# Designing a nanobody against an antitoxin domain protein

The target is an antitoxin Xre/MbcA/ParS-like toxin-binding domain-containing protein from Pseudomonadota. Its site combines an N-terminal tail with a helical surface bearing both hydrophobic and charged side chains.

Target sequence: MQKMNLEDRIALTRAVVGLLDSWGVGAAGQIALLALPAGTRPGAVRQFRQNTAFPESEQVMERIEHLIGIADALRTSYPRNAHMGNIWMNRTNHRFDDRTPLAAMLEDGLGGIIAVRTHLDCAYDWYISGSDGASR

Starting nanobody: QVQLQESGGGLVQPGGSLRLSCAASGSISGAFFVGWYRQDPGKGRELVALIIRPFLISYAGSVKGRFTISRDNAKNTVYLEMSSLKPEDTAVYYCNAQIRKPSGSYESFWGQGTQVTVSS

This is the structural model for those sequences.
């Protein structure tokens, strides 16, 4: 069984930080969304952006996979407007108790991240499979 | 199994350009990583450029701004557009795809490599 080598981990880390930067997530929010170890300081995010890998953790990898899934769903839903992910993440949404999707993720942890991803996947399926105007 | 085949290498003068192609025999659209690595004789392979599923891209600092990785899922092919080539870019370039298994481990597929030589 192969583990991800350090160079690939650094590349993944930089890409994930860049994604969260694009959603407007500050250092403390990134630490929380990624479930980085207790004691991780905001200054570590600058190092992650440069050339330092996240700690090896199945919990962090689970968070990364869901966050990438959210990014993919947003890109699929808004393929011609790269900024729609940021706008959508920061607009209040009835499905998240009139919080922004970002606030839901930060406040509800993994459950919030999964809820946002599930909403985007479900909304896309409805749009593709049956939407003609106002129907579902 | 996925089989990868690189092409497009060759001899080029400093400042020149090359386009590398990596054709896959099986689908790589589901691979977690698809990328290019390079290796000097007697050294380990180093990452050049990486696509992280499905669209996130990361470059080695030494090539950022000069190289562009892309893929065409319909042709099942990955590209590396290289410009402003320098003698230190001389290496064998390898295409790689890594598929994440449910266990959390990765299955890795490598091409045979294509030589890029930058020399005046």
């Amino acid at each position: 069984m192969q583990k991800m080598n350090l160079e690939d981990r650094i590349a993944l880390t930089r890409a994930v930080v860049g994604l969260l930067d694009s959603w407007g997530v500050g250092a403390a929010g990134q630490i929380a969304l990624l479930a980085l170890p207790a004691g991780t300081r905001p200054g570590a995010v600058r190092q992650f952006r440069q050339n330092t890998a996240f700690p090896e953790s199945e919990q962090v990898m689970e968070r990364i996979e869901h966050l990438i899934g959210i990014a993919d769903a947003l890109r699929t839903s808004y393929p011609r407007n790269a900024h729609m992910g940021n706008i959508w993440m920061n607009r209040t949404n009835h499905r998240f108790d009139d919080r922004t999707p970002l606030a839901a993720m930060l406040e509800d942890g993994l459950g919030g991240i999964i809820a946002v991803r599930t909403h985007l996947d479900c909304a896309y399926d409805w749009y593709i499979s049956g939407s003609d105007g106002a129907s579902r | 199994q996925v089989q990868l085949q690189e092409s497009g290498g060759g001899l080029v003068q400093p400042g020149g350009s090359l386009r590398l192609s990596c054709a896959a025999s099986g689908s790589i659209s589901g691979a977690f990583f698809v990328g290019w690595y390079r290796q000097d004789p007697g050294k380990g392979r180093e990452l050049v450029a990486l696509i992280i599923r499905p669209f996130l891209i990361s470059y080695a600092g030494s090539v950022k701004g000069r190289f562009t990785i892309s893929r065409d899922n319909a042709k099942n092919t990955v590209y590396l557009e290289m410009s402003s080539l320098k003698p230190e870019d001389t290496a064998v370039y390898y295409c790689n795809a890594q598929i994440r298994k449910p266990s959390g481990s990765y299955e890795s597929f490598w091409g045979q490599g294509t030589q890029v030589t930058v020399s005046s």

Every structure here is computed, and every verdict on binding is a prediction rather than a measurement. Residues are numbered sequentially along each chain, not by an antibody scheme. All mutations are in the binder, and each mutant is built from and compared with the reference, the best design so far.

## Across the three CDRs

What does F33V+F55L do in CDR1 and CDR2?

Result: Predicted binding is greatly reduced. In the reference, Phe33 lies against target Met4 and Leu12, and Phe55 against target Ala71 and Arg75. Smaller side chains may cover these patches poorly, but the mutant has no reliable pose, and neither mutation can be blamed alone.

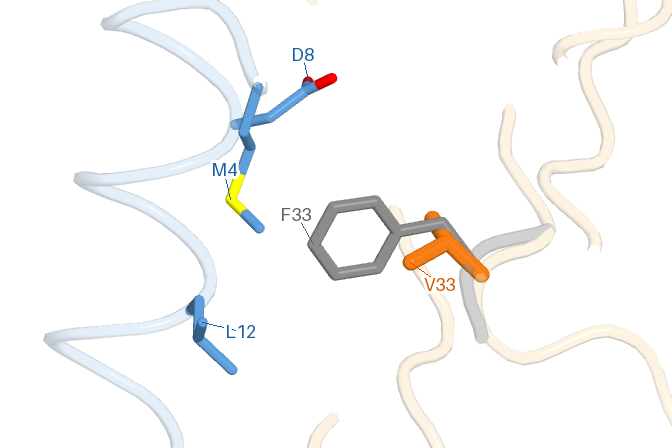
F33V overlaid on the reference pose, with the old side chain gray, the new one orange, and target Met4, Asp8 and Leu12 blue. These views use one predicted model apiece and draw its polar contacts as dashes; only those that persist from model to model count as bonds in the text.

How does L50S fare in CDR2?

Result: It brings a large predicted loss. Leu50 only grazes target Asp8 and Ala11, and the serine mutant cannot be placed with confidence, so contacts do not explain the drop.

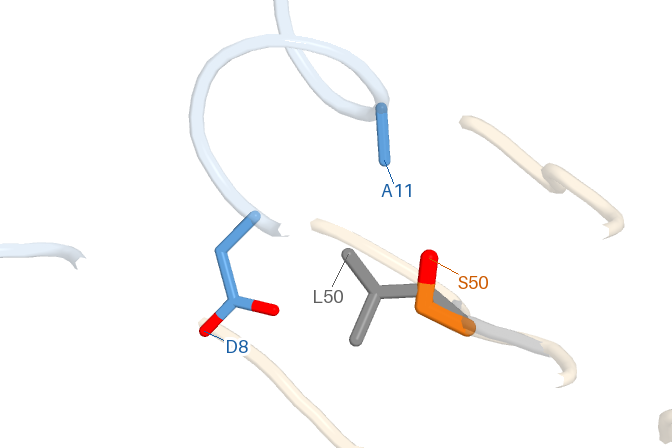
L50S overlaid on the reference pose, near target Asp8 and Ala11.

What about Y106K in CDR3?

Result: It is predicted to be harmful. Tyr106 forms a backbone-to-backbone hydrogen bond with target Gln2 and rests on Met4. Charged lysine probably suits that methionine less well, though the mutant's placement is uncertain.

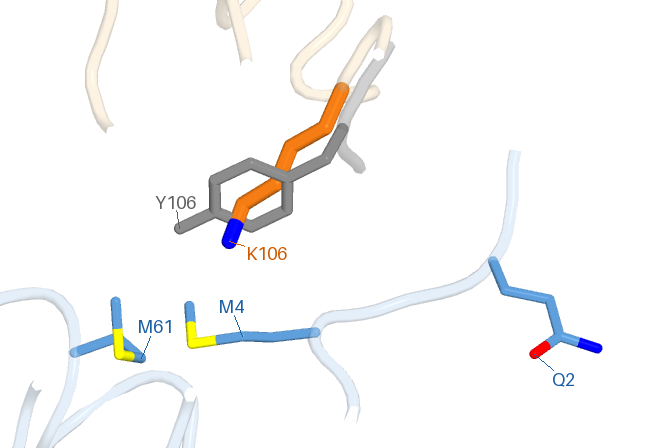
Y106K with target Gln2, Met4 and Met61.

What follows from L56N in CDR2?

Result: Predicted binding falls sharply. Leu56 makes a hydrophobic contact with target Ala15, which a polar amide may replace poorly. No dependable model of the new complex emerges.

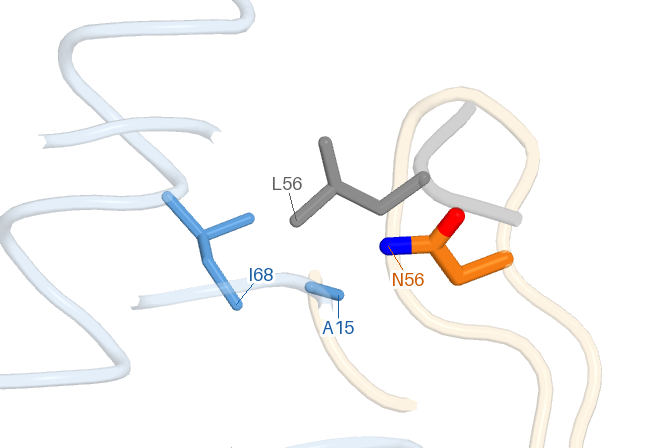
L56N beside target Ala15 and Ile68.

How does L50F compare?

Result: It is predicted to be very harmful, leaving the pose unresolved. Since both a small polar residue and a large aromatic one fare badly, leucine's shape may support the binder's own surface.

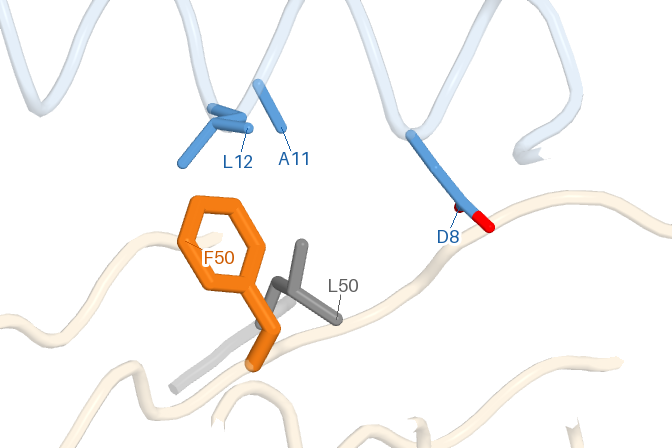
L50F near target Asp8, Ala11 and Leu12.

What does Y106D change?

Result: The predicted loss is large, with no trustworthy pose. Like lysine, aspartate removes the ring that covers target Met4. Both charges fare badly, suggesting that lost packing matters.

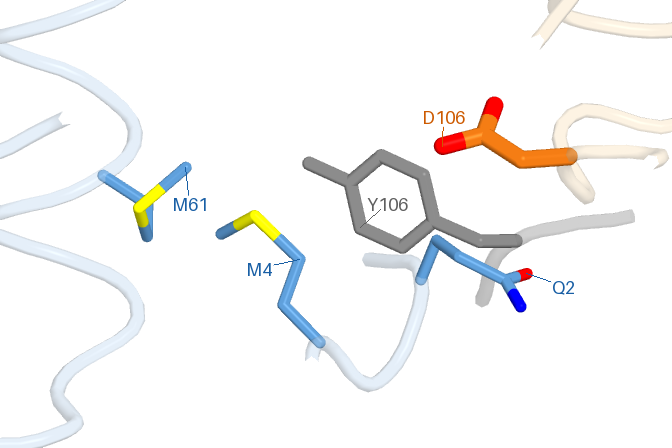
Y106D with target Gln2, Met4 and Met61.

## The target's tail and neighbouring helices

What happens with S105L in CDR3?

Result: Predicted binding is greatly improved, and this mutant becomes the reference. Serine touches only target Met1, whereas leucine spans Met1, Gln2 and Lys3, plausibly burying more of the tail. Among other shifts, binder Lys101 reaches target Met1, and binder Ser58 gains a hydrogen bond to the target's Ala11 backbone.

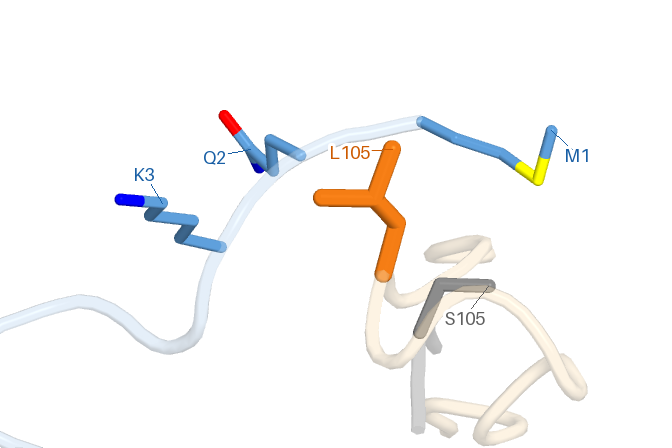
S105L alongside target Met1, Gln2 and Lys3.

What is the effect of F33W+Q98N, in CDR1 and CDR3?

Result: The pair is predicted to be very harmful. Trp33 keeps target Met4 and Asp8 but loses Leu12, while the shorter Asn98 drops glutamine's hydrogen bond to Asp8. Either loss could matter, and new contacts elsewhere do not compensate.

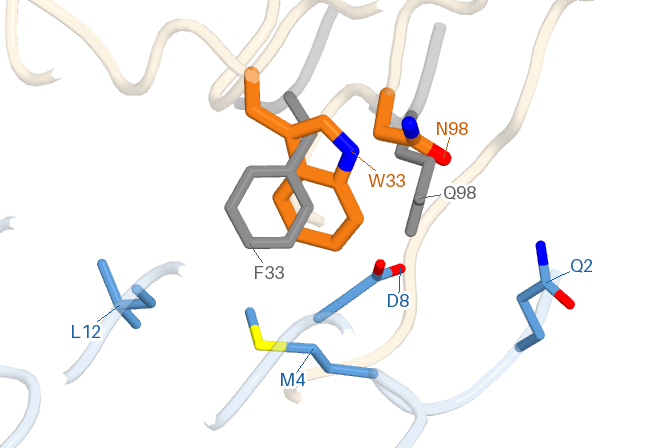
F33W+Q98N with target Gln2, Met4, Asp8 and Leu12.

How does F55Y+Y106S fare?

Result: Predicted binding is much reduced. Tyr55 retains target Arg75 but leaves Ala71 and Asp72. Ser106 preserves the backbone bond to target Gln2 without covering Met4, and binder Leu105 loses part of its hold on the tail. Packing thins at both sites, so the cause may be shared.

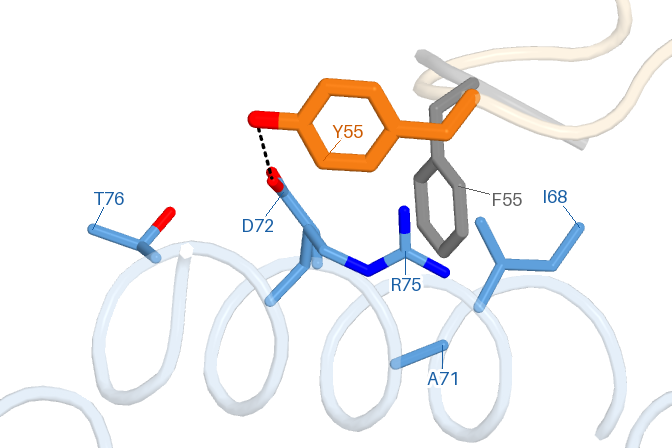
F55Y near target Ala71, Asp72 and Arg75.

What does K101L do in CDR3?

Result: Predicted binding is essentially unchanged, and the reference keeps Lys101. Both side chains lean on target Met1, suggesting that this contact needs no charge.

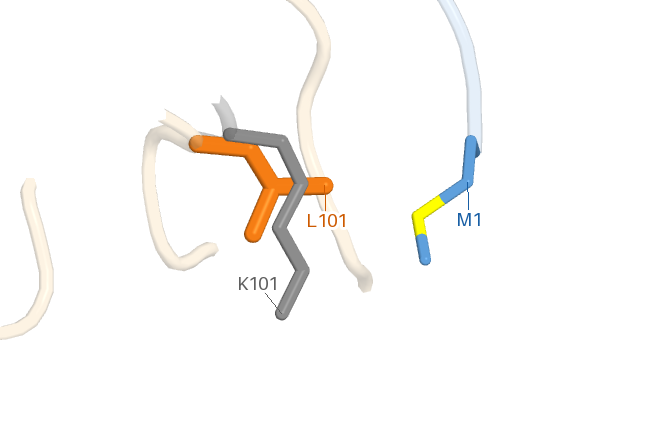
K101L beside target Met1.

What comes of L50P?

Result: A large loss is predicted. Proline still brushes target Ala11 but no longer Asp8, and binder Ser58 and Tyr59 lose hydrogen bonds to target Ala11 and Arg14, respectively. Proline may distort the strand, consistent with a structural role for Leu50.

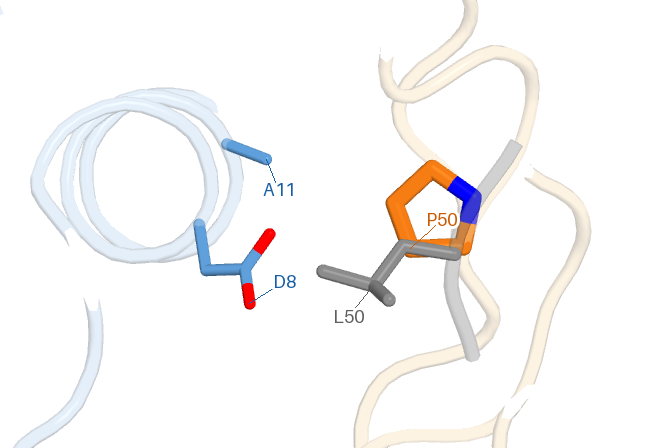
L50P near target Asp8 and Ala11.

How does Y106F+S108K affect CDR3?

Result: It gives a predicted gain, and both mutations are carried forward. Phe106 keeps tyrosine's contacts with target Gln2 and Met4. Where Ser108 has no lasting contact, the longer Lys108 lies along target Gln2 and hydrogen-bonds to the Lys3 backbone. Binder Phe32 and Arg100 also reach target Met61, although binder Ser58 loses its hydrogen bond. Wider coverage may explain the gain, but neither mutation is tested alone.

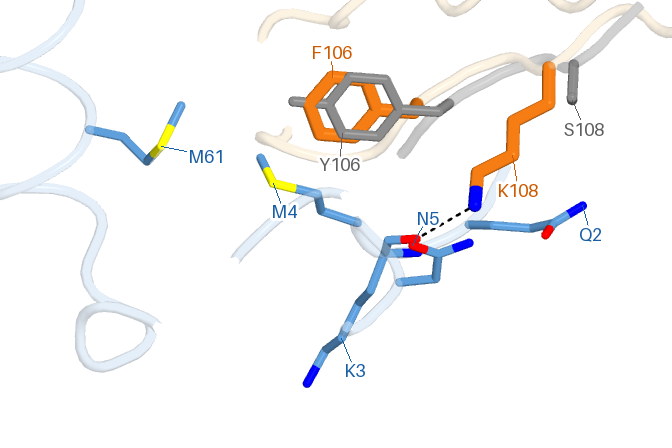
Y106F+S108K with target Gln2, Lys3, Met4 and Met61.

## The helical face and its edges

What does F55P do in CDR2?

Result: It is predicted to be helpful and joins the reference. Proline touches the same target residues as phenylalanine, Ala71, Asp72 and Arg75, while binder Arg53 newly meets target Ile68. The benefit may come from a more constrained loop.

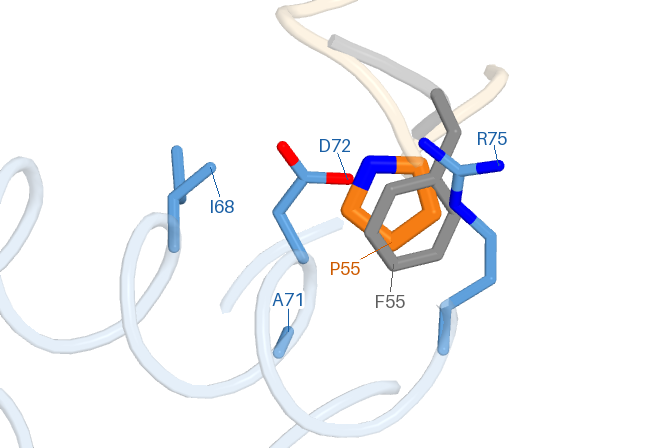
F55P near target Ile68, Ala71, Asp72 and Arg75.

What about S58F+Q98N, in CDR2 and CDR3?

Result: Predicted binding drops steeply. Phe58 adds target Arg14 to the existing Ala11 contact, but Asn98 only skims target Asp8, and binder Lys108 loses its hydrogen bond to the tail. Both mutants containing Q98N lose the Asp8 bond, which implicates that mutation without isolating it.

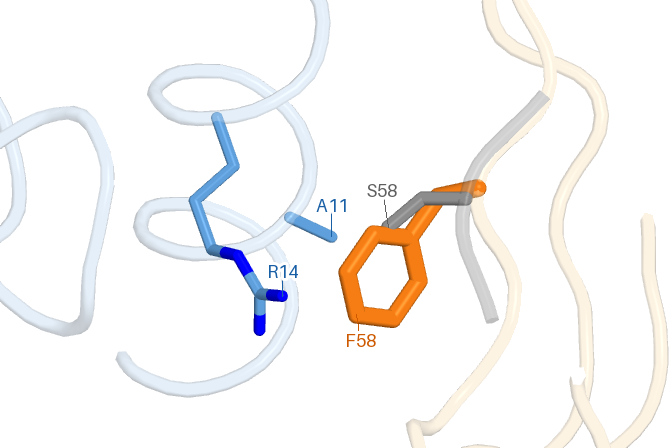
S58F beside target Ala11 and Arg14.

How does R100P fare in CDR3?

Result: Predicted binding is reduced. Arg100 rests on target Met61 and forms a salt bridge with Glu65, while the short, uncharged proline does neither. Binder Phe32 and Pro54 also lose contacts, so the effect may extend beyond charge.

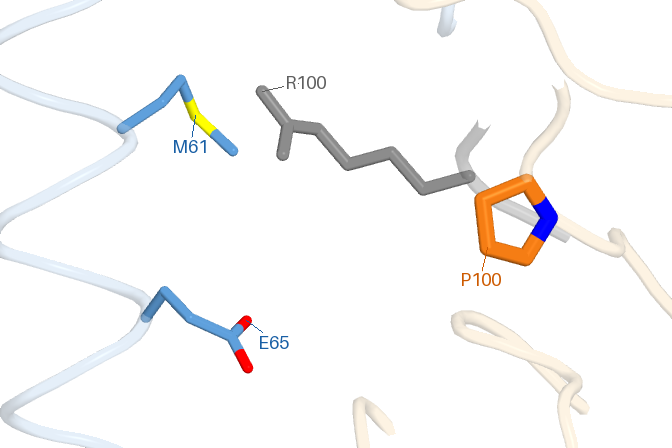
R100P with target Met61 and Glu65.

What follows from L105G+F106Q?

Result: Together they bring a large predicted loss. Gly105 gives up leucine's spread over the tail, scarcely reaching target Met1. Gln106 keeps the backbone bond to target Gln2 but loses Met4, and binder Arg53 loses its salt bridge to target Glu65. Backbone pairing apparently cannot substitute for side-chain packing.

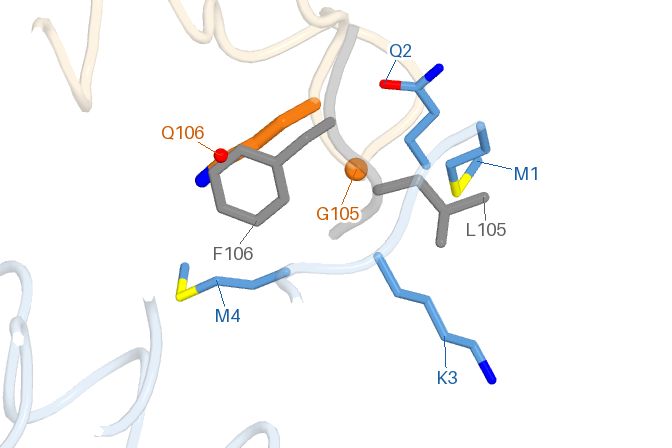
L105G+F106Q alongside target Met1, Gln2, Lys3 and Met4.

What is the effect of P54Q+P55H in CDR2?

Result: Predicted binding is improved, making this the reference. Both positions still touch target Asp72 and now add backbone hydrogen bonds to it, while His55 keeps target Arg75 but loses Ala71. Unlike proline, both new residues have a backbone NH to offer an acidic side chain, a likely reason for their joint benefit.

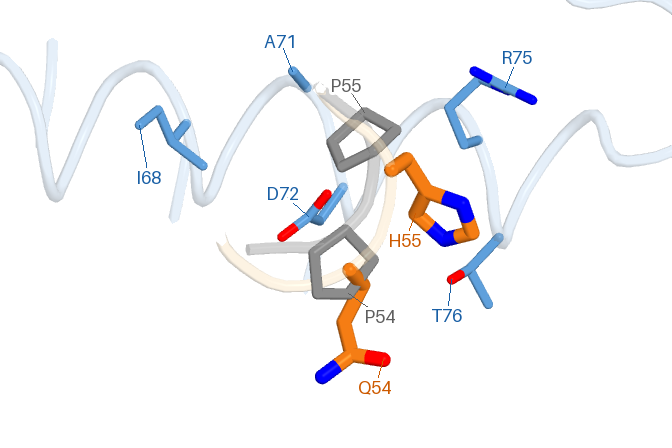
P54Q+P55H near target Ala71, Asp72 and Arg75.

How does L56I+F106Y compare?

Result: It is predicted to be harmless but no better, so the reference stands. Ile56 trades target Ala15 and Ile68 for Ala71, while Tyr106 keeps phenylalanine's contacts. Both swaps conserve side-chain character, which may explain the tolerance.

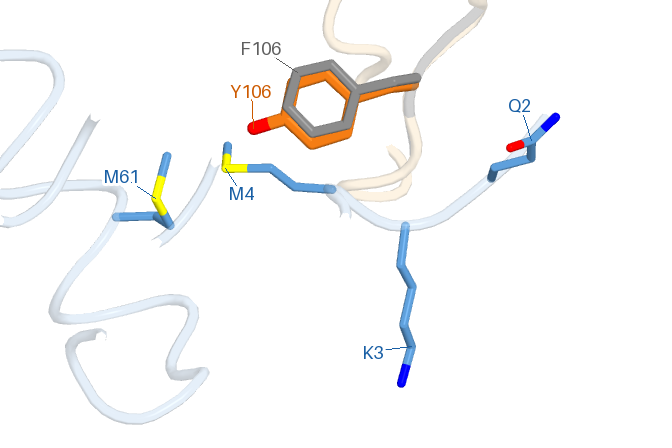
F106Y with target Gln2, Lys3, Met4 and Met61.

## The whole interface

The best design carries P54Q+F55H+S105L+Y106F+S108K. Its predicted binding is far better than the start's, and its interface is modelled with confidence.

Final sequence: QVQLQESGGGLVQPGGSLRLSCAASGSISGAFFVGWYRQDPGKGRELVALIIRQHLISYAGSVKGRFTISRDNAKNTVYLEMSSLKPEDTAVYYCNAQIRKPSGLFEKFWGQGTQVTVSS

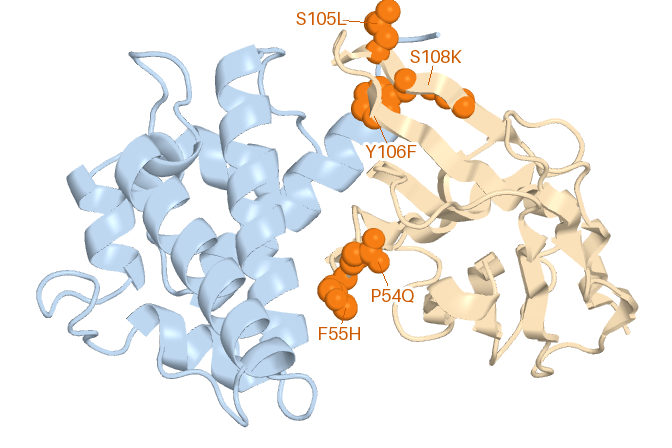
The final complex, with the target pale blue, the binder pale orange, and side chains that differ from the start as orange spheres.

Along the target's tail, the predictions favor broad CDR3 coverage: leucine at 105, an aromatic ring at 106 and, on evidence from a paired mutation, lysine at 108. On the helices, they favor hydrophobic binder residues Phe33 and Leu56, Gln98 hydrogen-bonding to target Asp8, and Arg100 pairing with target Glu65. Binder position 55 need not be phenylalanine, and 54 and 55 do best with backbones able to donate hydrogen bonds to target Asp72.

The predictions argue against replacing binder Leu50, putting a charge at 106, or introducing asparagine at 56 or proline at 100. With less certainty, because these mutations come only in pairs, they also disfavor resizing Phe33 and shortening Gln98.